# Fitting a nanobody to a methionine sulfoxide reductase

A surface that mixes hydrocarbon, exposed backbone and charge poses a problem of matching. Nonpolar groups gain from burial, while polar groups give up water and need a partner in return. This site, on a eukaryotic peptide-methionine (R)-S-oxide reductase, combines helix, strand and loop residues of varied chemistry, and the binder is a nanobody (VHH). All structures and binding outcomes here are computed predictions, not measurements.

Target: MSSCGGASSKLDKDPKQITKEEWKKVLTPEQFHITQEAGTEPKGTGKLDNFFKPGNYNCICCGIELFLSDNKFDSGCGWPAFDESVGNDKNIIRLEDNSYGYLRTEVRCKNCNAHLGHVFDDGPKNTTGQRYCINSCAIGFFPAPPKQDK

Starting nanobody: QVQLVESGGGLVQAGGSLRLSCAASGNTYNSYYMGWYRQTPGSQRELVATIFMSPLIKAGNTNYVDSVKGRFTISGDNAKNTVYLQMSSLKPEDTAVYYCNLNPGFYGGEPEDQYWGQGTQVTVSS

Here is the predicted structure of the unmutated complex.
Amino acid sequence: MSSCGGASSKLDKDPKQITKEEWKKVLTPEQFHITQEAGTEPKGTGKLDNFFKPGNYNCICCGIELFLSDNKFDSGCGWPAFDESVGNDKNIIRLEDNSYGYLRTEVRCKNCNAHLGHVFDDGPKNTTGQRYCINSCAIGFFPAPPKQDK
Amino acid sequence: QVQLVESGGGLVQAGGSLRLSCAASGNTYNSYYMGWYRQTPGSQRELVATIFMSPLIKAGNTNYVDSVKGRFTISGDNAKNTVYLQMSSLKPEDTAVYYCNLNPGFYGGEPEDQYWGQGTQVTVSS
Repeated sequence: MSSCGGASSKLDKDPKQITKEEWKKVLTPEQFHITQEAGTEPKGTGKLDNFFKPGNYNCICCGIELFLSDNKFDSGCGWPAFDESVGNDKNIIRLEDNSYGYLRTEVRCKNCNAHLGHVFDDGPKNTTGQRYCINSCAIGFFPAPPKQDK
Repeated sequence: QVQLVESGGGLVQAGGSLRLSCAASGNTYNSYYMGWYRQTPGSQRELVATIFMSPLIKAGNTNYVDSVKGRFTISGDNAKNTVYLQMSSLKPEDTAVYYCNLNPGFYGGEPEDQYWGQGTQVTVSS
């Protein structure tokens, strides 16, 4: 029985070509629901919501850099919020989202198409005016490295 | 549980090359970061290079400290839980103890969970 489904645990694929079935095998059920089914984690439940240590926020699926801690702010919305992405959407794509009867802007990982959240124009006016509202379980945190030697 | 074993360090002349390896045993994480840090006596550990390890993405995303870009290459084999650092064009300032690191990246643990090897000495003579 297992021989007919004997897929290798090692894949050499473009991340965009990885199937939902394959993602399901390596992601937790919550990560899969959010990133692969465009779900939204419950308000205020993410470990990275109220978390402001220095570091990078990377795609949980493919590990590509998405946000920096310098751009993270407390929006009070109950999800991690950033006023800017790395390189002005270097690794993020924006898509129209009409799923709730009005237009929102979905953001996805450009490298692997994982759903991340949405971007809004109600962010801090003294910086970018933008608010990327990102599911905590769609991103991983990588602490800032120690300061380099002089 | 996770144990990291480095190898490949040694003495080399300036301009030479070395290849470091680090194998992780006892790893239960499907996706994680591995990397190399280095340290000289009296200094803090410095990041050298990191790579994202995944069973689905063979060529994971990499990051390097500026001082090694173009000279060092990190690569990984997720099936073996092993990371490699190919060091080329070595300079005396690259002399340090090199430490292997595994970071679960918040996968099922605390944000600052990390595992470290015992280190391997790299000495670059002029």

Numbering is sequential along each chain and follows no antibody scheme. Each round mutates the running best, initially the starting nanobody.

## Round 1: Y33F

In terms of predicted binding, Y33F is an improvement and becomes the running best. In CDR1, Y33 packs against and hydrogen-bonds to target N58. F33 gives up the bond but keeps the packing, extending it to target G63 and F142. A plain ring appears to suit this largely nonpolar patch better than one carrying a hydroxyl.

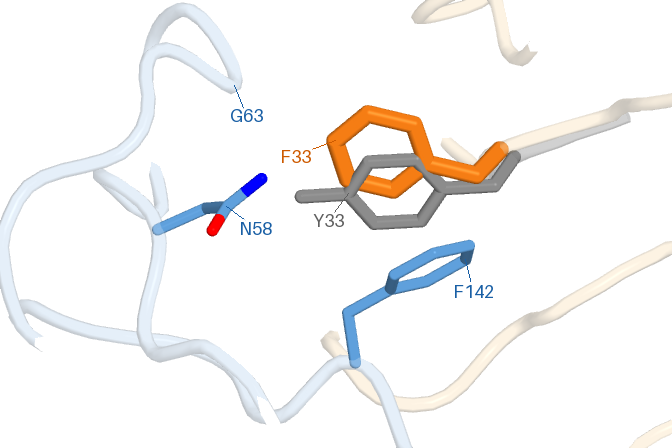
Y33F beside target N58, G63 and F142, with the old side chain gray, the new one orange and target residues blue. Each close-up shows one of several predicted models, with close polar atoms joined by dashes; only those that persist from model to model count as bonds in the text.

## Round 2: F106N/E112D

The modelled effect of F106N/E112D is better target engagement, and both CDR3 mutations are kept. F106 only grazes the target, whereas N106 hydrogen-bonds to the backbone of target S136 and I139. E112 lies against target F51 and K53; D112 also reaches F141 and forms a salt bridge with K53. This round alone cannot divide the credit.

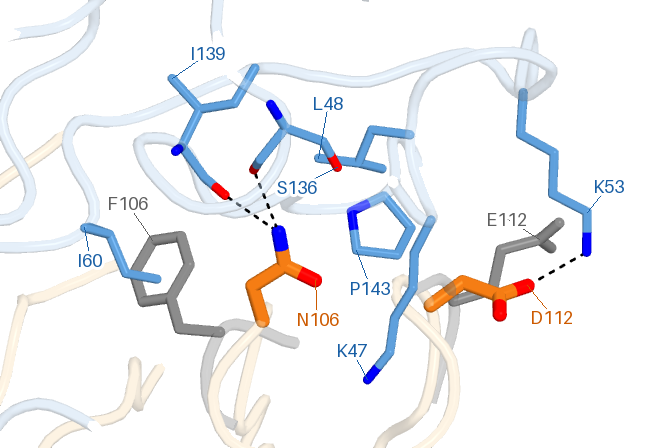
F106N/E112D with target K47, K53, S136 and I139.

## Round 3: N30D/F33L

Once N30D/F33L is introduced, the predicted interaction weakens, and the pair is dropped. In CDR1, D30 loses most of the contact N30 makes with target V26. L33 retains target F142 but loses N58 and G63. Leucine may cover too little of the patch, though the new charge could also be responsible.

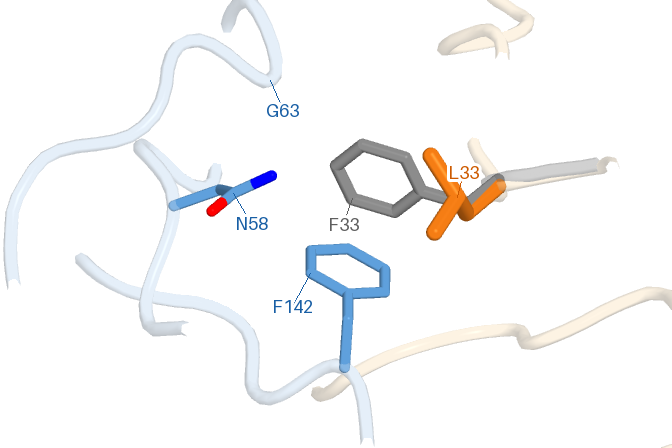
F33L with target N58, G63 and F142.

## Round 4: N103E/N106M

As a variant of the running best, N103E/N106M is a weaker predicted binder and is set aside. In CDR3, E103 touches target F142 and P143 but lacks the hydrogen bond from N103 to the target F141 backbone. M106 trades the bonds to target S136 and I139 for packing on K47, L48 and G140. The packing apparently cannot repay the lost bonds, but neither mutation is isolated.

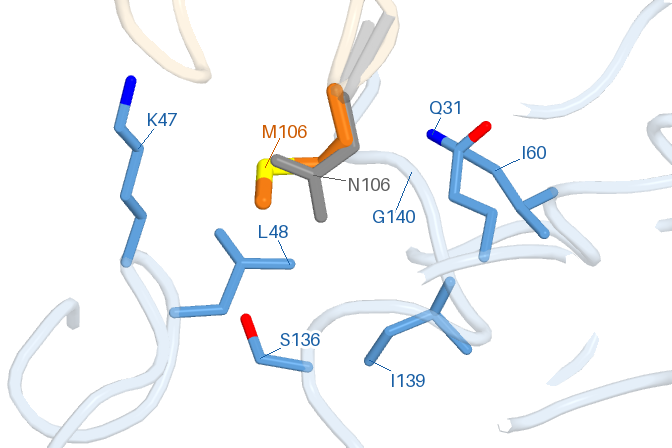
N106M among target K47, L48, S136, I139 and G140.

## Round 5: N106D

N106D hurts computed binding, so asparagine stays. D106 rests against target K47 and no longer bonds to the backbone of S136 or I139. Aspartate has nearly the same shape as asparagine, but its carboxylate cannot donate hydrogen bonds, which suggests that this backbone needs a well-placed donor.

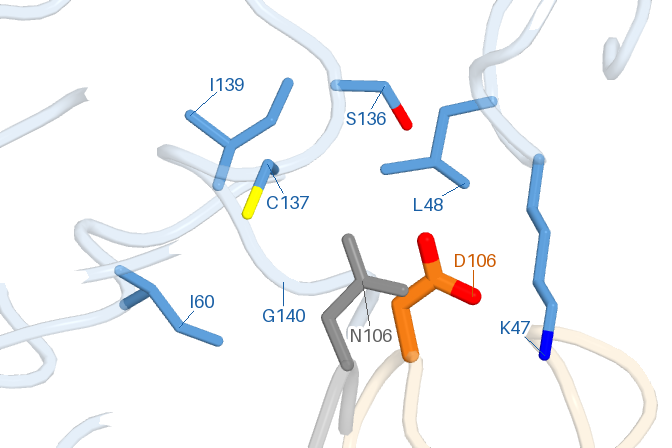
N106D with target K47, S136 and I139.

## Round 6: D112E

Incorporating D112E is not expected to alter affinity appreciably, and D112 is retained. E112 still touches target K53 but loses the salt bridge and the packing on F51 and F141, while binder Y107 gains a bond to the target C59 backbone. Since this reversal costs little, F106N probably supplies most of the gain in round 2.

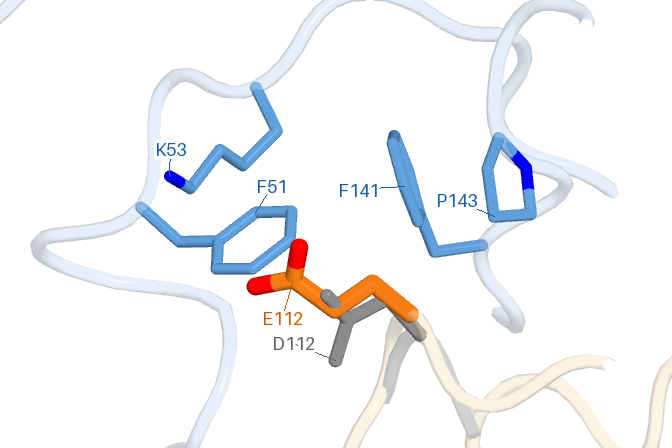
D112E with target F51, K53 and F141.

## Round 7: F52L

For predicted binding, F52L is a large step backward and is rejected. In CDR2, F52 lies across the target loop of C61, C62 and G63. L52 loses C61, and binder N103 no longer packs on target F142. Leucine is also nonpolar, so the ring's breadth and flatness seem to be what matters.

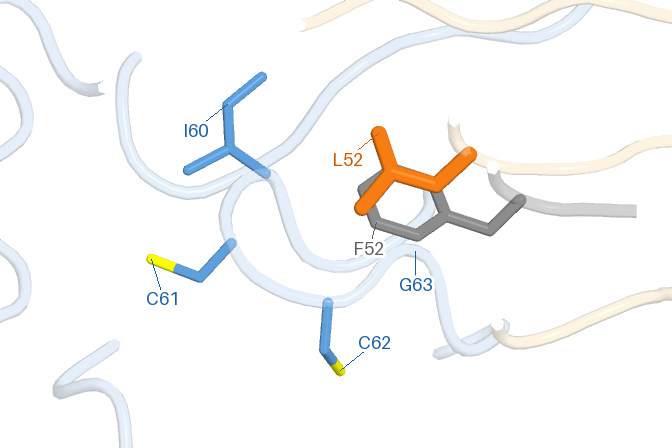
F52L against target C61, C62 and G63.

## Round 8: G105L

With G105L, modelled engagement improves, giving a new running best. G105, in CDR3, has no side chain and scarcely meets target F141. L105 packs on target I60 and G140, plausibly covering surface that glycine leaves vacant. The gain comes despite a lost hydrogen bond from framework N61 to the target C62 backbone.

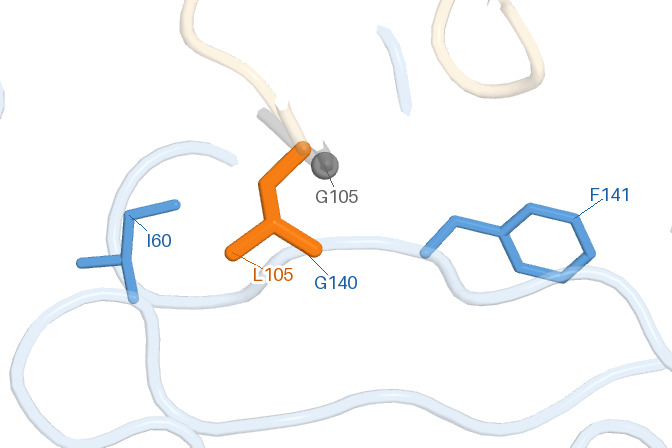
G105L with target I60, G140 and F141.

## Round 9: N30S/L105Q

After N30S/L105Q, the predicted interaction persists about as before, and the running best stands. S30 replaces packing on target V26 with a hydrogen bond to its backbone. Q105 keeps target G140, loses I60 and bonds to N58. Polar contacts may be offsetting the lost packing, although opposing effects of the mutations cannot be excluded.

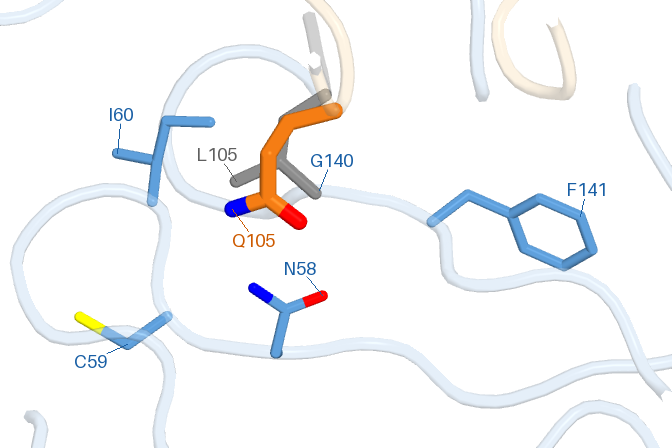
L105Q with target N58, I60 and G140.

## Round 10: P111K

The P111K variant is a weaker binder in the model and is discarded. P111, in CDR3, nestles against target K47, L48 and F51, whereas K111 finds no stable contact. Binder G109 also loses its backbone bond to target K47, and binder Y107 leaves target Q31. Proline probably both fills this spot and holds the loop in shape.

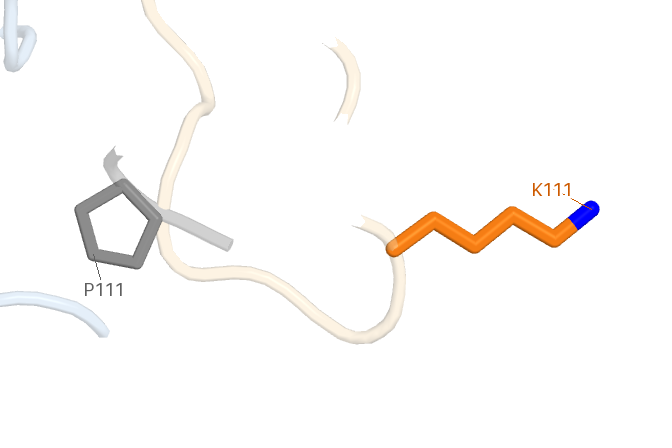
P111K, with the old binder laid onto the new pose and no target residue near enough to draw.

## Round 11: F52I

F52I badly hurts predicted binding and is not kept. I52 makes no lasting contact in place of the ring's packing on target C61, C62 and G63. The pose shifts, and binder N30 and P55 lose target V26. Branched close to the backbone, isoleucine seems a poor substitute for a flat ring.

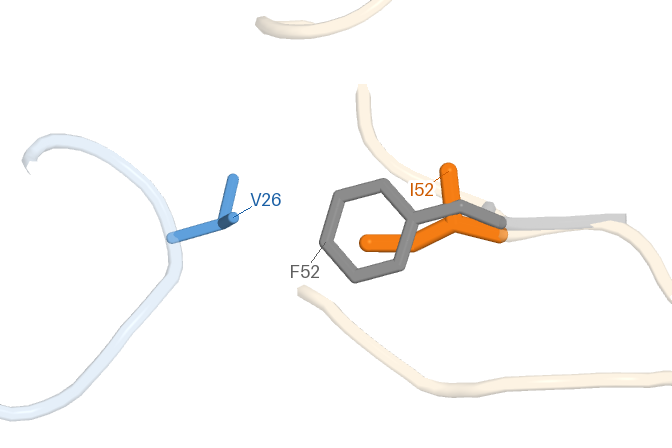
F52I with target V26, the old binder laid onto the new pose.

## Round 12: L56R/I57L

Incorporating L56R/I57L is expected to reduce affinity sharply, so both are dropped. In the running best, CDR2 residue L56 packs among target I18, E22, W23 and V26, and I57 meets P15, I18 and C62. The variant cannot be placed with confidence, leaving no new contacts to interpret. A charged arginine in this mostly nonpolar patch is the likelier cause, but this round cannot establish that.

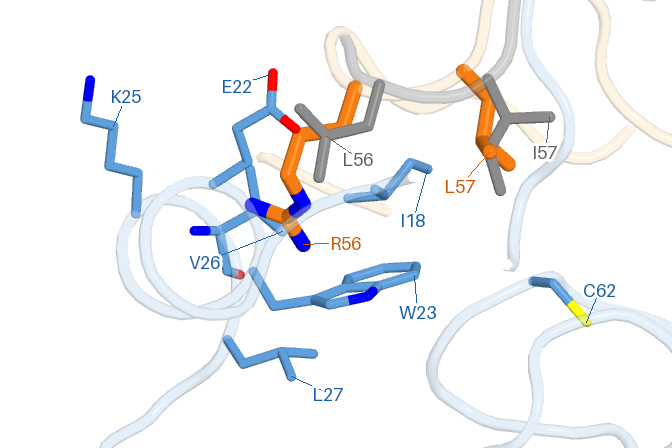
L56R/I57L, laid onto the earlier design's pose, with target I18, E22, W23, V26 and C62.

## Round 13: F52N

In computed binding, F52N falls far behind the running best and is rejected. The model finds no reliable pose for the variant. A small polar amide presumably cannot replace the broad surface that F52 presents to target C61, C62 and G63.

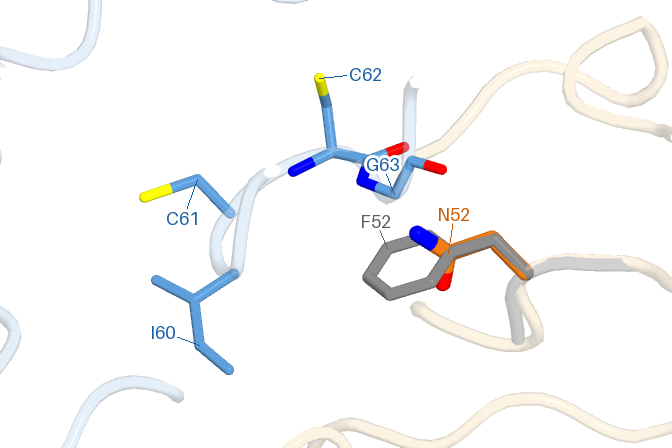
F52N, laid onto the earlier design's pose, with target C61, C62 and G63.

## Round 14: L105K/G109A

The predicted effect of L105K/G109A is greatly reduced engagement, and neither is kept. K105 retains target I60 but loses G140. In CDR3, A109 loses the backbone bond from G109 to target K47, although binder N106 gains one to that residue. The cost could come from the charge or from a methyl group where the loop needs glycine's flexibility.

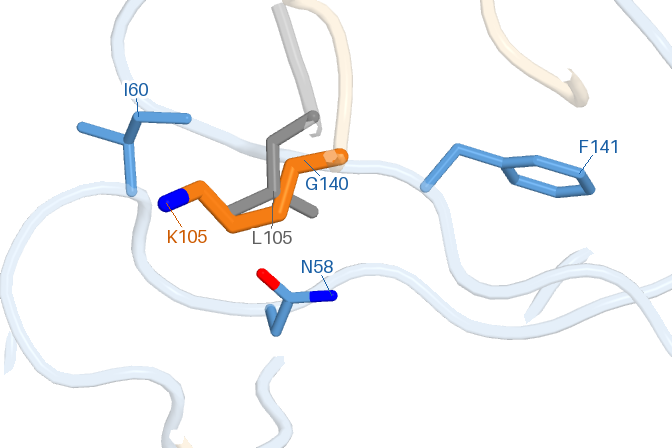
L105K with target N58, I60 and G140.

## Round 15: I57L/N103I

Once I57L/N103I is introduced, the modelled interaction is essentially unchanged, as is the running best. L57 meets target P15, I18 and C62, just as I57 does. I103 gives up the bond to the target F141 backbone but packs on F142 and P143. The apparent tolerance of L57 points to L56R as the main problem in round 12.

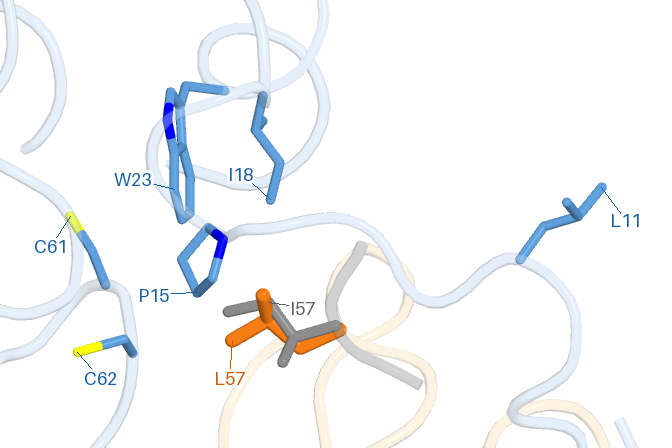
I57L with target P15, I18 and C62.

## Round 16: N106W/P111A

As a variant of the running best, N106W/P111A is predicted to bind more weakly and is set aside. W106 loses the bonds to target S136 and I139 and only brushes I60 and G140. A111 loses proline's packing on target K47, L48 and F51. The pose shifts, and binder G108 and G109 lose their backbone bonds to target K47. Either mutation could unsettle CDR3.

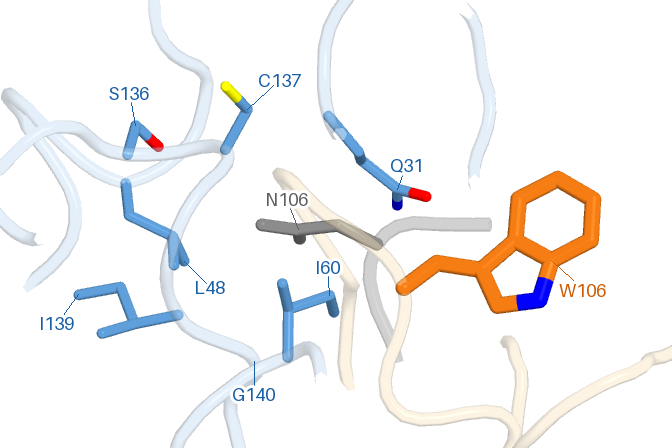
N106W with target I60, S136, I139 and G140.

## Round 17: G108L/P111A

G108L/P111A hurts predicted binding and is discarded. In CDR3, L108 hardly meets target K47, to which G108 makes a backbone bond, and binder G109 loses its bond as well. A111 keeps only target F51. The mutations are not separated, but every variant lacking P111 loses the G109 bond, consistent with proline organizing this turn.

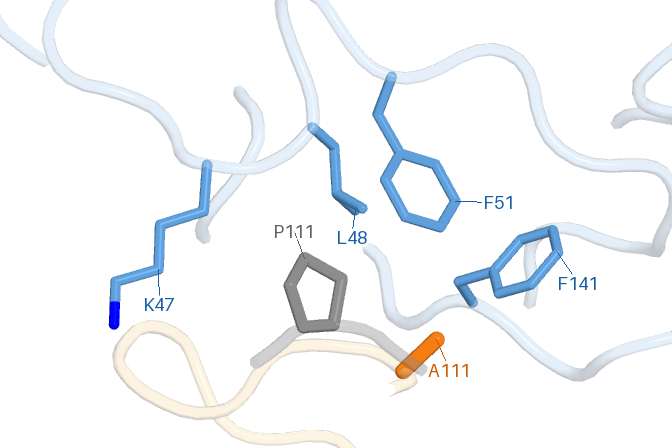
P111A with target K47, L48 and F51.

## Round 18: F52Y

Incorporating F52Y is expected to reduce affinity, so phenylalanine stays. Y52 preserves the packing on target C61, C62 and G63 and adds a hydrogen bond to the I60 backbone. The contacts do not explain the loss, though removing water from the hydroxyl may cost more than the bond returns. The penalty is smaller than for the nonaromatic replacements.

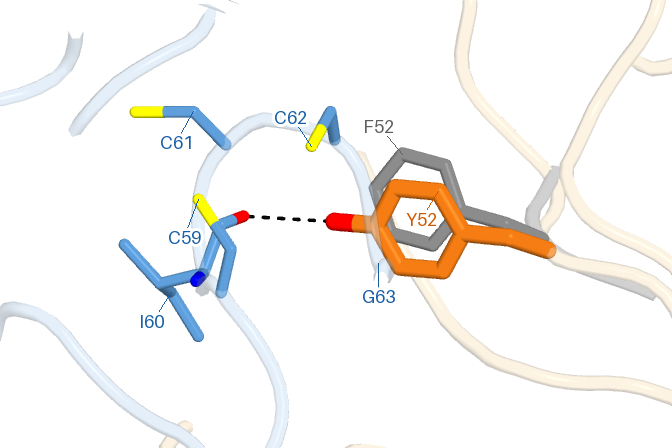
F52Y with target I60, C61, C62 and G63.

## The resulting design

The best design overall comes from round 8 and carries Y33F/G105L/F106N/E112D. It is predicted to bind far better than the starting nanobody, with moderate confidence in the modelled interface.

Final nanobody: QVQLVESGGGLVQAGGSLRLSCAASGNTYNSYFMGWYRQTPGSQRELVATIFMSPLIKAGNTNYVDSVKGRFTISGDNAKNTVYLQMSSLKPEDTAVYYCNLNPLNYGGEPDDQYWGQGTQVTVSS

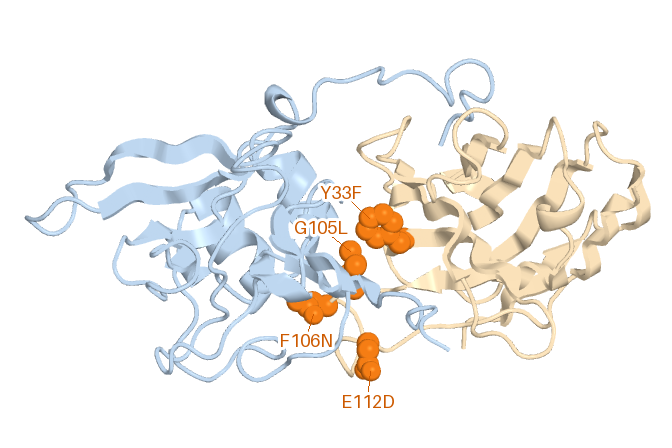
The whole final complex, with the target pale blue, the binder pale orange and side chains that differ from the start as orange spheres.

## What this target wants from a binder

The predictions favor a nonpolar face built from CDR1 and CDR2. Binder F52, across target C61, C62 and G63, is the clearest requirement, since every replacement lowers predicted binding. Binder position 33 favors phenylalanine against target N58, G63 and F142. Binder L56 and I57 cover the patch around target I18, with leucine apparently acceptable at 57.

In CDR3, the predictions favor an uncharged side chain at 105 that reaches target G140, with leucine preferred over glycine and glutamine a plausible alternative. Position 106 favors asparagine, bonded to the backbone of target S136 and I139. Binder G108, G109 and P111 are best preserved around target K47, L48 and F51, though the glycines are tested only in paired mutations. Position 112 accepts either acidic residue beside target K53, and position 103 appears to tolerate isoleucine.

The predictions disfavor hydroxyls on the rings at binder 33 and 52, nonaromatic residues at 52, aspartate at 106 and lysine at 111. Less certainly, they disfavor positive charge at 56 and 105. An added hydrogen bond is no guarantee of better predicted binding here: the favored pattern is plain hydrocarbon on the nonpolar patches and a neutral amide against the exposed backbone.